Designing a minibinder against a DUF1643 protein

The DUF1643 domain-containing protein from Flavobacteriaceae poses a problem of mixed chemistry. Its site scatters leucines and tyrosines among polar and charged groups, and burying such a surface means compensating for the water those groups lose. No binding was measured here, and every structure and outcome is a prediction.

Target sequence: MKAKFISLPENNPNFRYYLGKKGKNNLLVVALNPSTANVHKHDGTSDNIEKITAVNGFDGWLLFNLSPQRTQYPYLLGLEPKIKMLEQNRHFLNQFLKDNDWSIGSVWLAWGNNINLRHYLKEEALHVLSKIRDLNLNIYCIKLTGTGHPYHPSKQSVNRYVGPIDKIEFHPFEIDSYIKKLKQN

Starting binder, 93 residues: MTIVEFFKKFYEENKDKILDIEVNSVDGNSHAHIFVRKDKISKEEILKKVKEAIKKEFGLEKYPLQIIDEEEDLYLVEVVFKKELVKKIEKNQ

Here is the predicted structure of the unmutated complex.
Amino acid sequence: MKAKFISLPENNPNFRYYLGKKGKNNLLVVALNPSTANVHKHDGTSDNIEKITAVNGFDGWLLFNLSPQRTQYPYLLGLEPKIKMLEQNRHFLNQFLKDNDWSIGSVWLAWGNNINLRHYLKEEALHVLSKIRDLNLNIYCIKLTGTGHPYHPSKQSVNRYVGPIDKIEFHPFEIDSYIKKLKQN
Amino acid sequence: MTIVEFFKKFYEENKDKILDIEVNSVDGNSHAHIFVRKDKISKEEILKKVKEAIKKEFGLEKYPLQIIDEEEDLYLVEVVFKKELVKKIEKNQ
């Protein structure tokens, strides 16, 4: 029997800290922010995440975002950080990184160029990058954008700019040089 | 005039260059998103035109104004009036 999706909160239109499906070999995925278009777990982006993770040898996945705030489009994220929400997001991520049952050993970075939309997205990315480097996790992306950011698996762009879903492979991500890049901007 | 009426007028006056303008309230701030036809006006010219129109109508010179996205045939301009400024604009109407 397939494990049911987990989500926190389960059905909130304004935010989501995480969405996942636990397996024996679990991959952490870190994207930009969740959409308001999908309060259910079975939309185009989560479908792509599930397919790509399976093709690359993972039977479970856990999706976090740099911001847990749901917006219809990333450009609707507020100028000011919601400090308590971002702190709570970091708290839950850190709990899963320590969780012996999920046993996260690998991370797929997937936030795209929209990391540049708000100053606090870069700060959240640096926090995540510091944690996964300190834990010496295997770190992947599916492609780099033209400006050197880890590609987002959007429904429309993946087949056009990365490749057919069943052929997409993870590539090692050069974390130290990327951290330098974020700090210079 | 109101922020919404201003951007509606700005859209109507620039229909040949602008595909659409969305105005949204985000945490009490007013976010305007201007979807600009790439082949009709340069980034520099539209930013100048927006800045001049806002100065003329509201007397404002300091607020976030930038290109936040670019696609094949359009780019996206964002103007943000923070909630304190929104209140000031609405009071002075």

Each step makes substitutions in the template, meaning the best design so far.

Following Q66L, the target is predicted to be bound worse than by the template. Binder Gln66, on strand 3, has no steady target contact, and the leucine variant cannot be placed reliably, so contacts do not explain the loss.

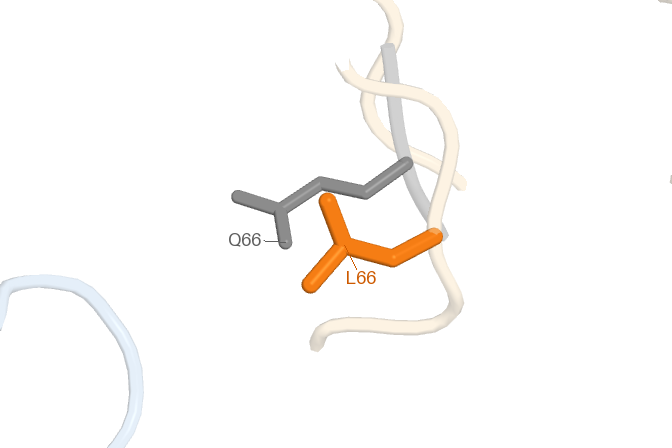
Q66L, with the old side chain gray and the new one orange; target residues, blue in close-ups, are too distant to appear here. Only one of the repeated predictions is pictured each time, with dashes for its possible hydrogen bonds; the text goes by what most predictions agree on, which may be fewer bonds.

With E22I and H31F, the binder is expected to bind far less tightly. Binder Glu22 on strand 1 grazes target Tyr75, while His31 on strand 2 brushes target Tyr75, Leu77, Leu79 and Arg118. Making both hydrophobic leaves no dependable binding mode, and either could be responsible.

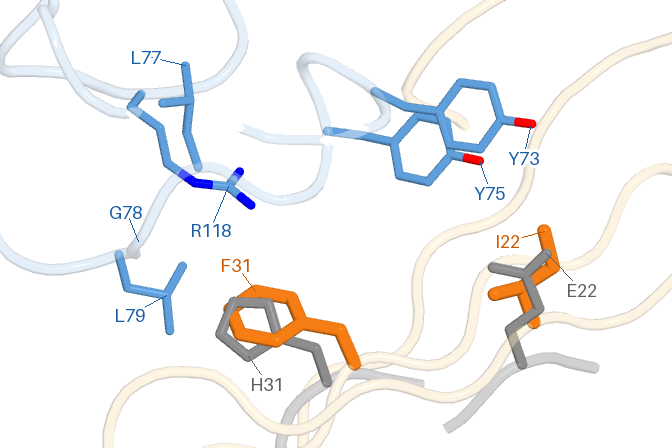
H31F and E22I beside target Tyr75, Leu77, Leu79 and Arg118.

The predicted affinity conferred by L76V and V80L trails that of the template by a wide margin. On binder strand 4, Leu76 rests against target Tyr75 and Val80 against target Leu79. The variant has no convincing placement, perhaps because shortening one side chain opens a gap or lengthening the other causes crowding.

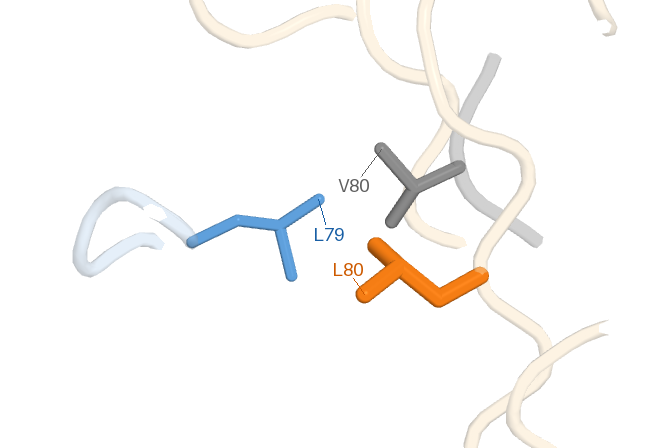
V80L beside target Leu79.

Here's the takeaway for D20R and F58Y: predicted binding improves greatly. Neither position, on binder strand 1 and helix 2 respectively, steadily touches the target before or after, so contacts offer no explanation and the effect may be indirect. Both substitutions are carried forward.

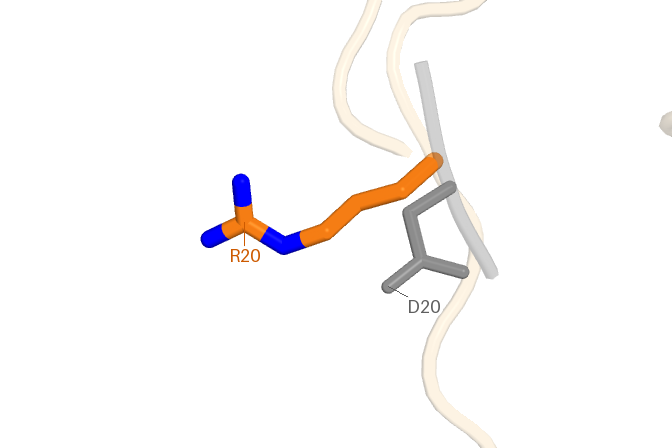
D20R, with no target residue near enough to draw.

D27E and K82D on the target: probable impairment, and a large one. Binder loop residue Asp27 forms a salt bridge with target Lys82, which glutamate preserves. The binder's own Lys82, also in a loop, loses its faint contact with target Leu79 on becoming aspartate, while binder Glu72 gains a hydrogen bond to target Tyr161. These modest changes do not account for the loss.

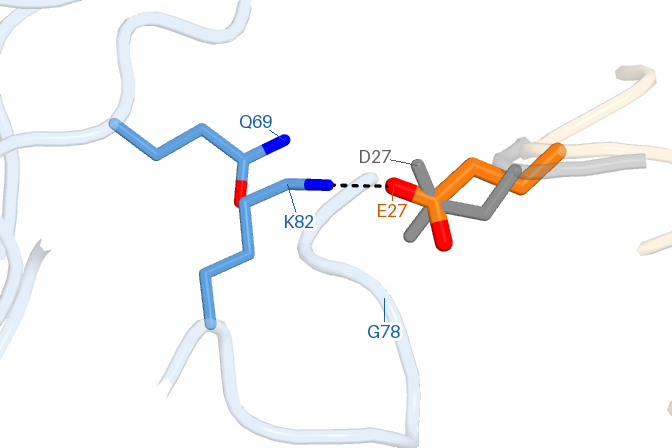
D27E with target Gln69, Gly78 and Lys82.

Following H31M and Q66L, the target is predicted to be bound better than by the template. Binder Met31 packs against target Leu79, which histidine only brushed, and binder Leu66 now reaches target Leu117. The binder shifts, bringing its Glu22 against target Tyr75 and its Ile68 against target Asn116, while its His33 gains a hydrogen bond to the Tyr75 backbone. Binder Asp27 loses its salt bridge.

Covering the two target leucines plausibly outweighs that loss. Since Q66L alone hurt the starting design, any benefit from it seems to depend on context. Both substitutions join the template.

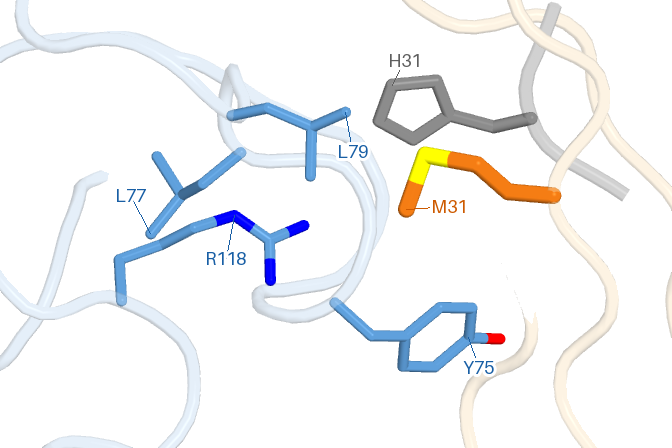
H31M among target Tyr75, Leu77, Leu79 and Arg118.

With E72Q and E78K, the binder is expected to bind far less tightly. Binder loop residue Glu72 hydrogen-bonds to the backbone of target Gly146 and lies against target Tyr151 and Tyr161. Binder Glu78, on strand 4, forms a salt bridge with target Arg118. The variant finds no reliable fit. Lysine could repel the arginine, though neutralizing Glu72 may also matter.

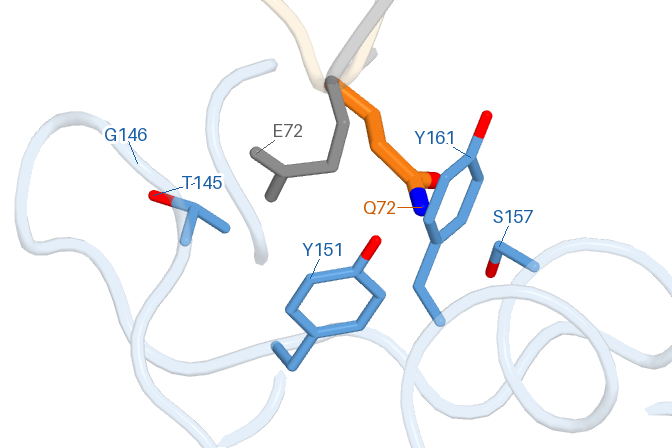
E72Q overlaid on the earlier design's pose, near target Gly146, Tyr151 and Tyr161.

The computed affinity conferred by V86A exceeds that of the template. This position on binder helix 3 makes no lasting target contact with either side chain. Elsewhere, binder Val26 gains packing against target Leu76, which suggests a small indirect adjustment. Ala86 is kept.

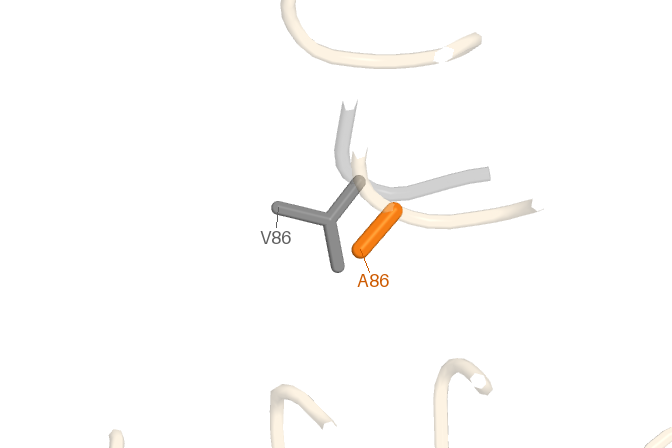
V86A, with the target out of range.

Here's the takeaway for K91E: predicted binding holds roughly steady. Neither lysine nor glutamate at this spot on binder helix 3 engages the target, which may be why reversing the charge matters so little. The template keeps Lys91.

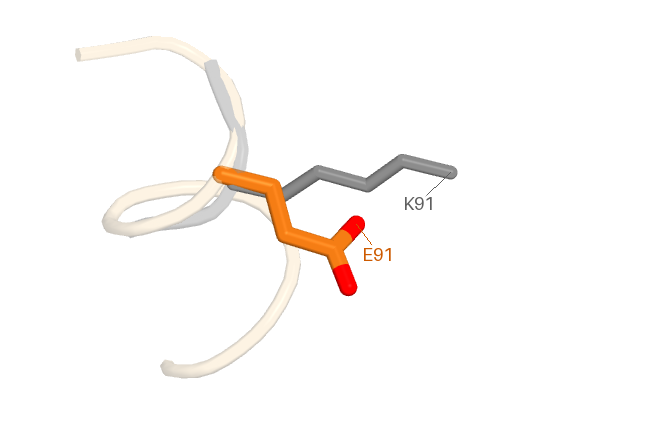
K91E, with no target residue close enough to show.

N24M and I68S on the target: probable impairment, by a wide margin. Binder Asn24 on strand 1 leans on target Leu76, and binder Ile68 on strand 3 covers target Asn116 and Leu117. How the variant would sit is uncertain. Serine offers much less nonpolar surface than isoleucine, but the longer methionine could be at fault too.

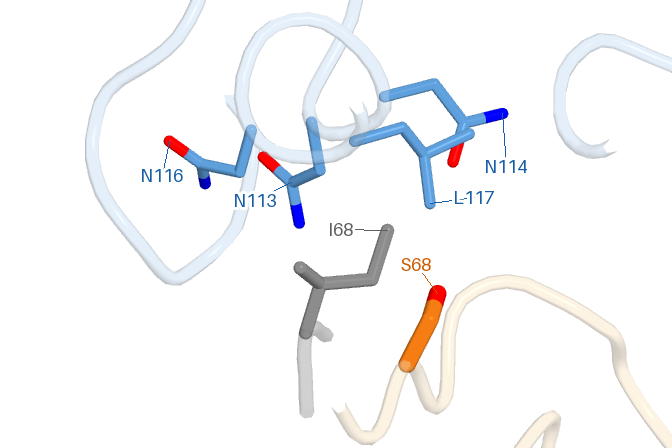
I68S near target Asn113, Asn114, Asn116 and Leu117.

Following N29F and L76F, the target is expected to be bound far worse than by the template. Binder position 29, on strand 2, still meets target Leu79, and binder Phe76 touches target Leu117 as well as Tyr75. Binder Asp27 gains a hydrogen bond to the Leu79 backbone. However, binder His33 and Glu72 lose their hydrogen bonds to the target backbone, and binder Asp69 leaves target Thr147. The added bulk may push those polar groups out of alignment.

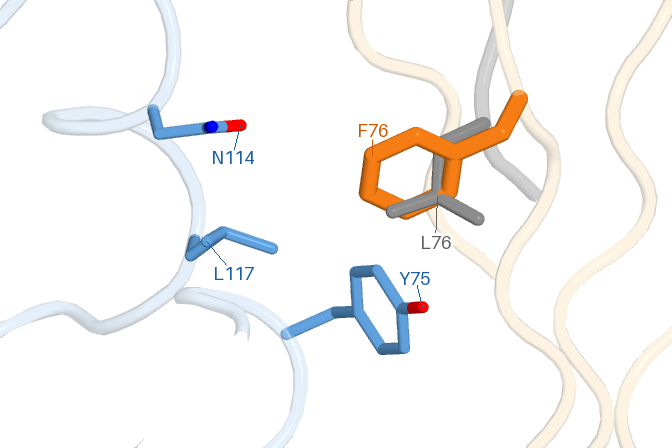
L76F with target Tyr75, Asn114 and Leu117.

With E78Y, the binder is expected to bind far less tightly. Tyrosine cannot replace the salt bridge from binder Glu78 to target Arg118, and no trustworthy complex emerges. This single substitution shows that the position matters, although lost charge and added bulk could both contribute.

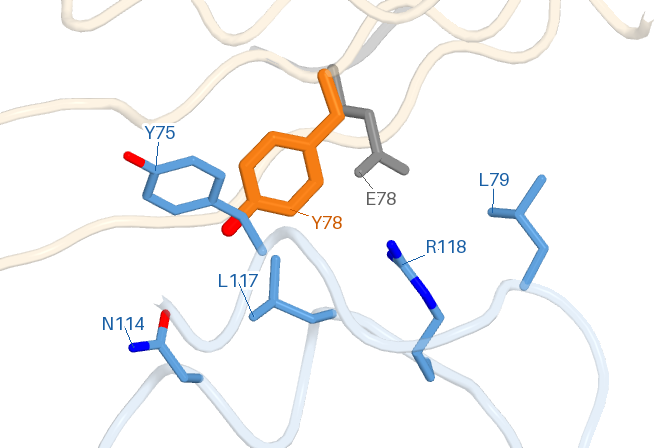
E78Y overlaid on the earlier design's pose, among target Tyr75, Leu79, Leu117 and Arg118.

The modelled affinity conferred by V26W and D69S falls far below that of the template. Binder Val26 on strand 1 contacts target Leu76, while binder Asp69 on strand 3 rests on target Thr147 and hydrogen-bonds through its own backbone to target Asn113. The variant has no well-defined placement. Tryptophan may be too large, or serine may support the neighboring loop poorly.

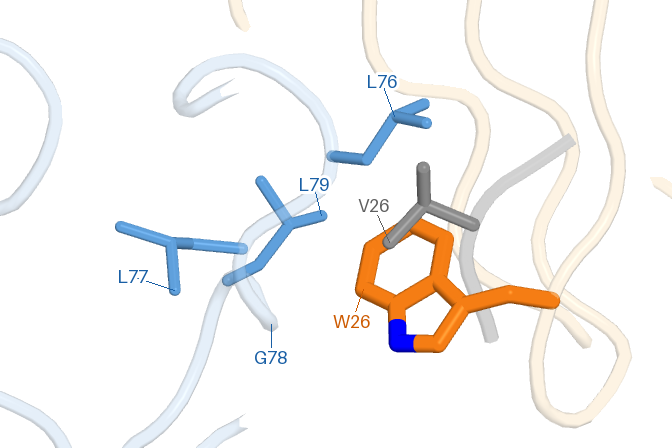
V26W beside target Leu76, Leu77, Gly78 and Leu79.

Here's the takeaway for H33F and D73S: predicted binding deteriorates sharply. Binder His33 on strand 2 both packs against target Tyr75 and hydrogen-bonds to its backbone, and binder loop residue Asp73 hydrogen-bonds to target Tyr161. Phenylalanine lacks histidine's ring nitrogens and serine has less reach than aspartate, so both bonds are at risk, but the modelled complex is too uncertain to tell.

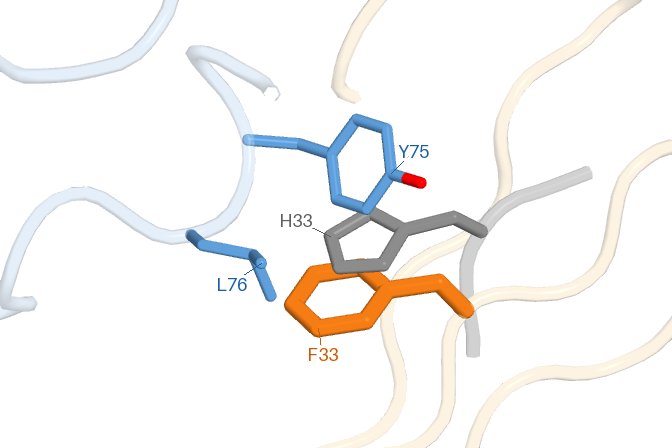
H33F beside target Tyr75 and Leu76.

H33L and E78Y on the target: probable severe impairment. The binder gives up the side chains that bond to the backbone of target Tyr75 and to target Arg118, and it cannot be positioned reliably. Because E78Y is already very damaging alone, this says little about leucine at position 33.

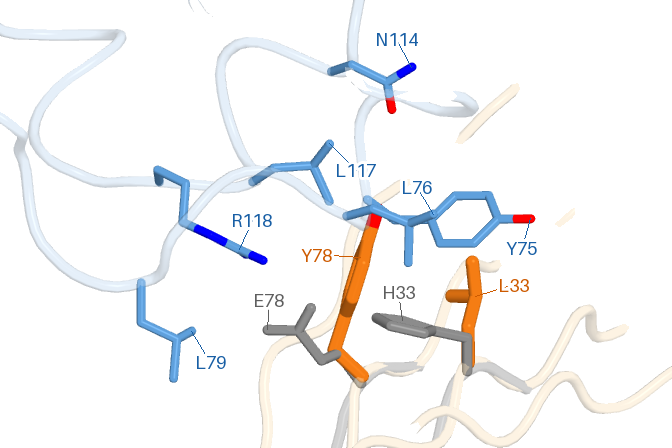
E78Y and H33L overlaid on the earlier design's pose, near target Tyr75, Leu76 and Arg118.

Following D69L, the target is predicted to be bound worse than by the template. Binder Leu69 only skims target Asn113 and Asn114, without the backbone hydrogen bond or the Thr147 contact that aspartate had. Binder Ile68 also leaves target Asn116, and binder Glu72 and Asp73 lose their hydrogen bonds to target Gly146 and Tyr161. Aspartate seems to help seat this whole stretch.

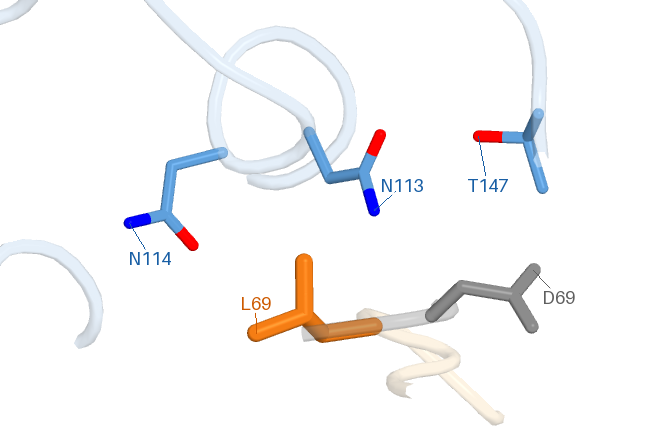
D69L with target Asn113, Asn114 and Thr147.

With D69Y and V80M, the binder is expected to bind far less tightly. Binder Tyr69 trades target Asn113 and Thr147 for Asn116 and Leu117, hydrogen-bonding to the latter's backbone, while binder Met80 scarcely reaches target Leu79, where valine packed. Binder Asp27 gains a hydrogen bond to the Leu79 backbone, but His33 loses its own to target Tyr75. Binder Leu66 and Ile68 part from target Leu117 and Asn116 respectively, so the tyrosine may be displacing useful neighbors.

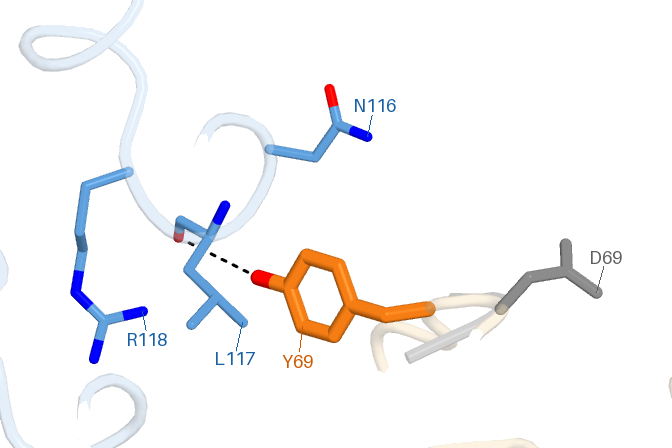
D69Y near target Asn116, Leu117 and Arg118, with the old binder overlaid on the new pose.

The best design carries D20R, H31M, F58Y, Q66L and V86A. It is predicted to bind far better than the start, with a confidently modelled interface.

Final sequence: MTIVEFFKKFYEENKDKILRIEVNSVDGNSMAHIFVRKDKISKEEILKKVKEAIKKEYGLEKYPLLIIDEEEDLYLVEVVFKKELAKKIEKNQ

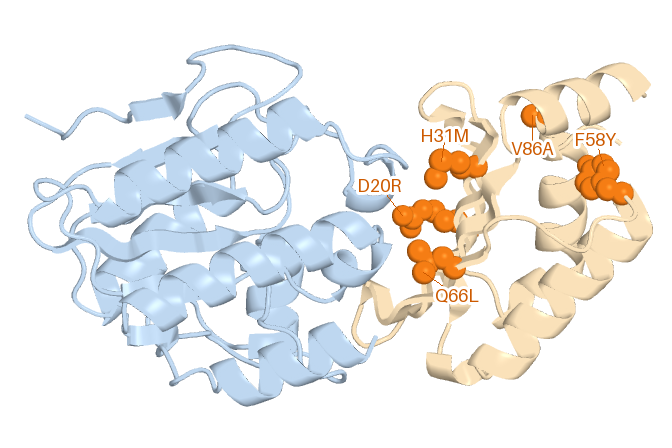
The final complex, with the target pale blue, the binder pale orange and the side chains changed from the start as orange spheres.

The predictions favor a binder whose strands cover the target's nonpolar patches with closely fitted side chains. Binder Glu22, His33, Phe35 and Leu76 surround target Tyr75, the first two adding hydrogen bonds. Binder Asn24 and Val26 meet target Leu76, binder Asn29, Met31 and Val80 meet target Leu79, and the aliphatic binder pair Leu66 and Ile68 covers target Leu117.

They also favor keeping the binder's acidic residues: Glu78 opposite target Arg118, Asp69 by target Asn113 and Thr147, and Glu72 and Asp73 toward target Gly146, Tyr151 and Tyr161. The evidence is most direct for Glu78 and Asp69, which were each changed alone. Avoid trading these polar contacts for hydrophobic bulk, and be wary of new large aromatics at the interface, since every variant that introduces one there is predicted to bind far worse.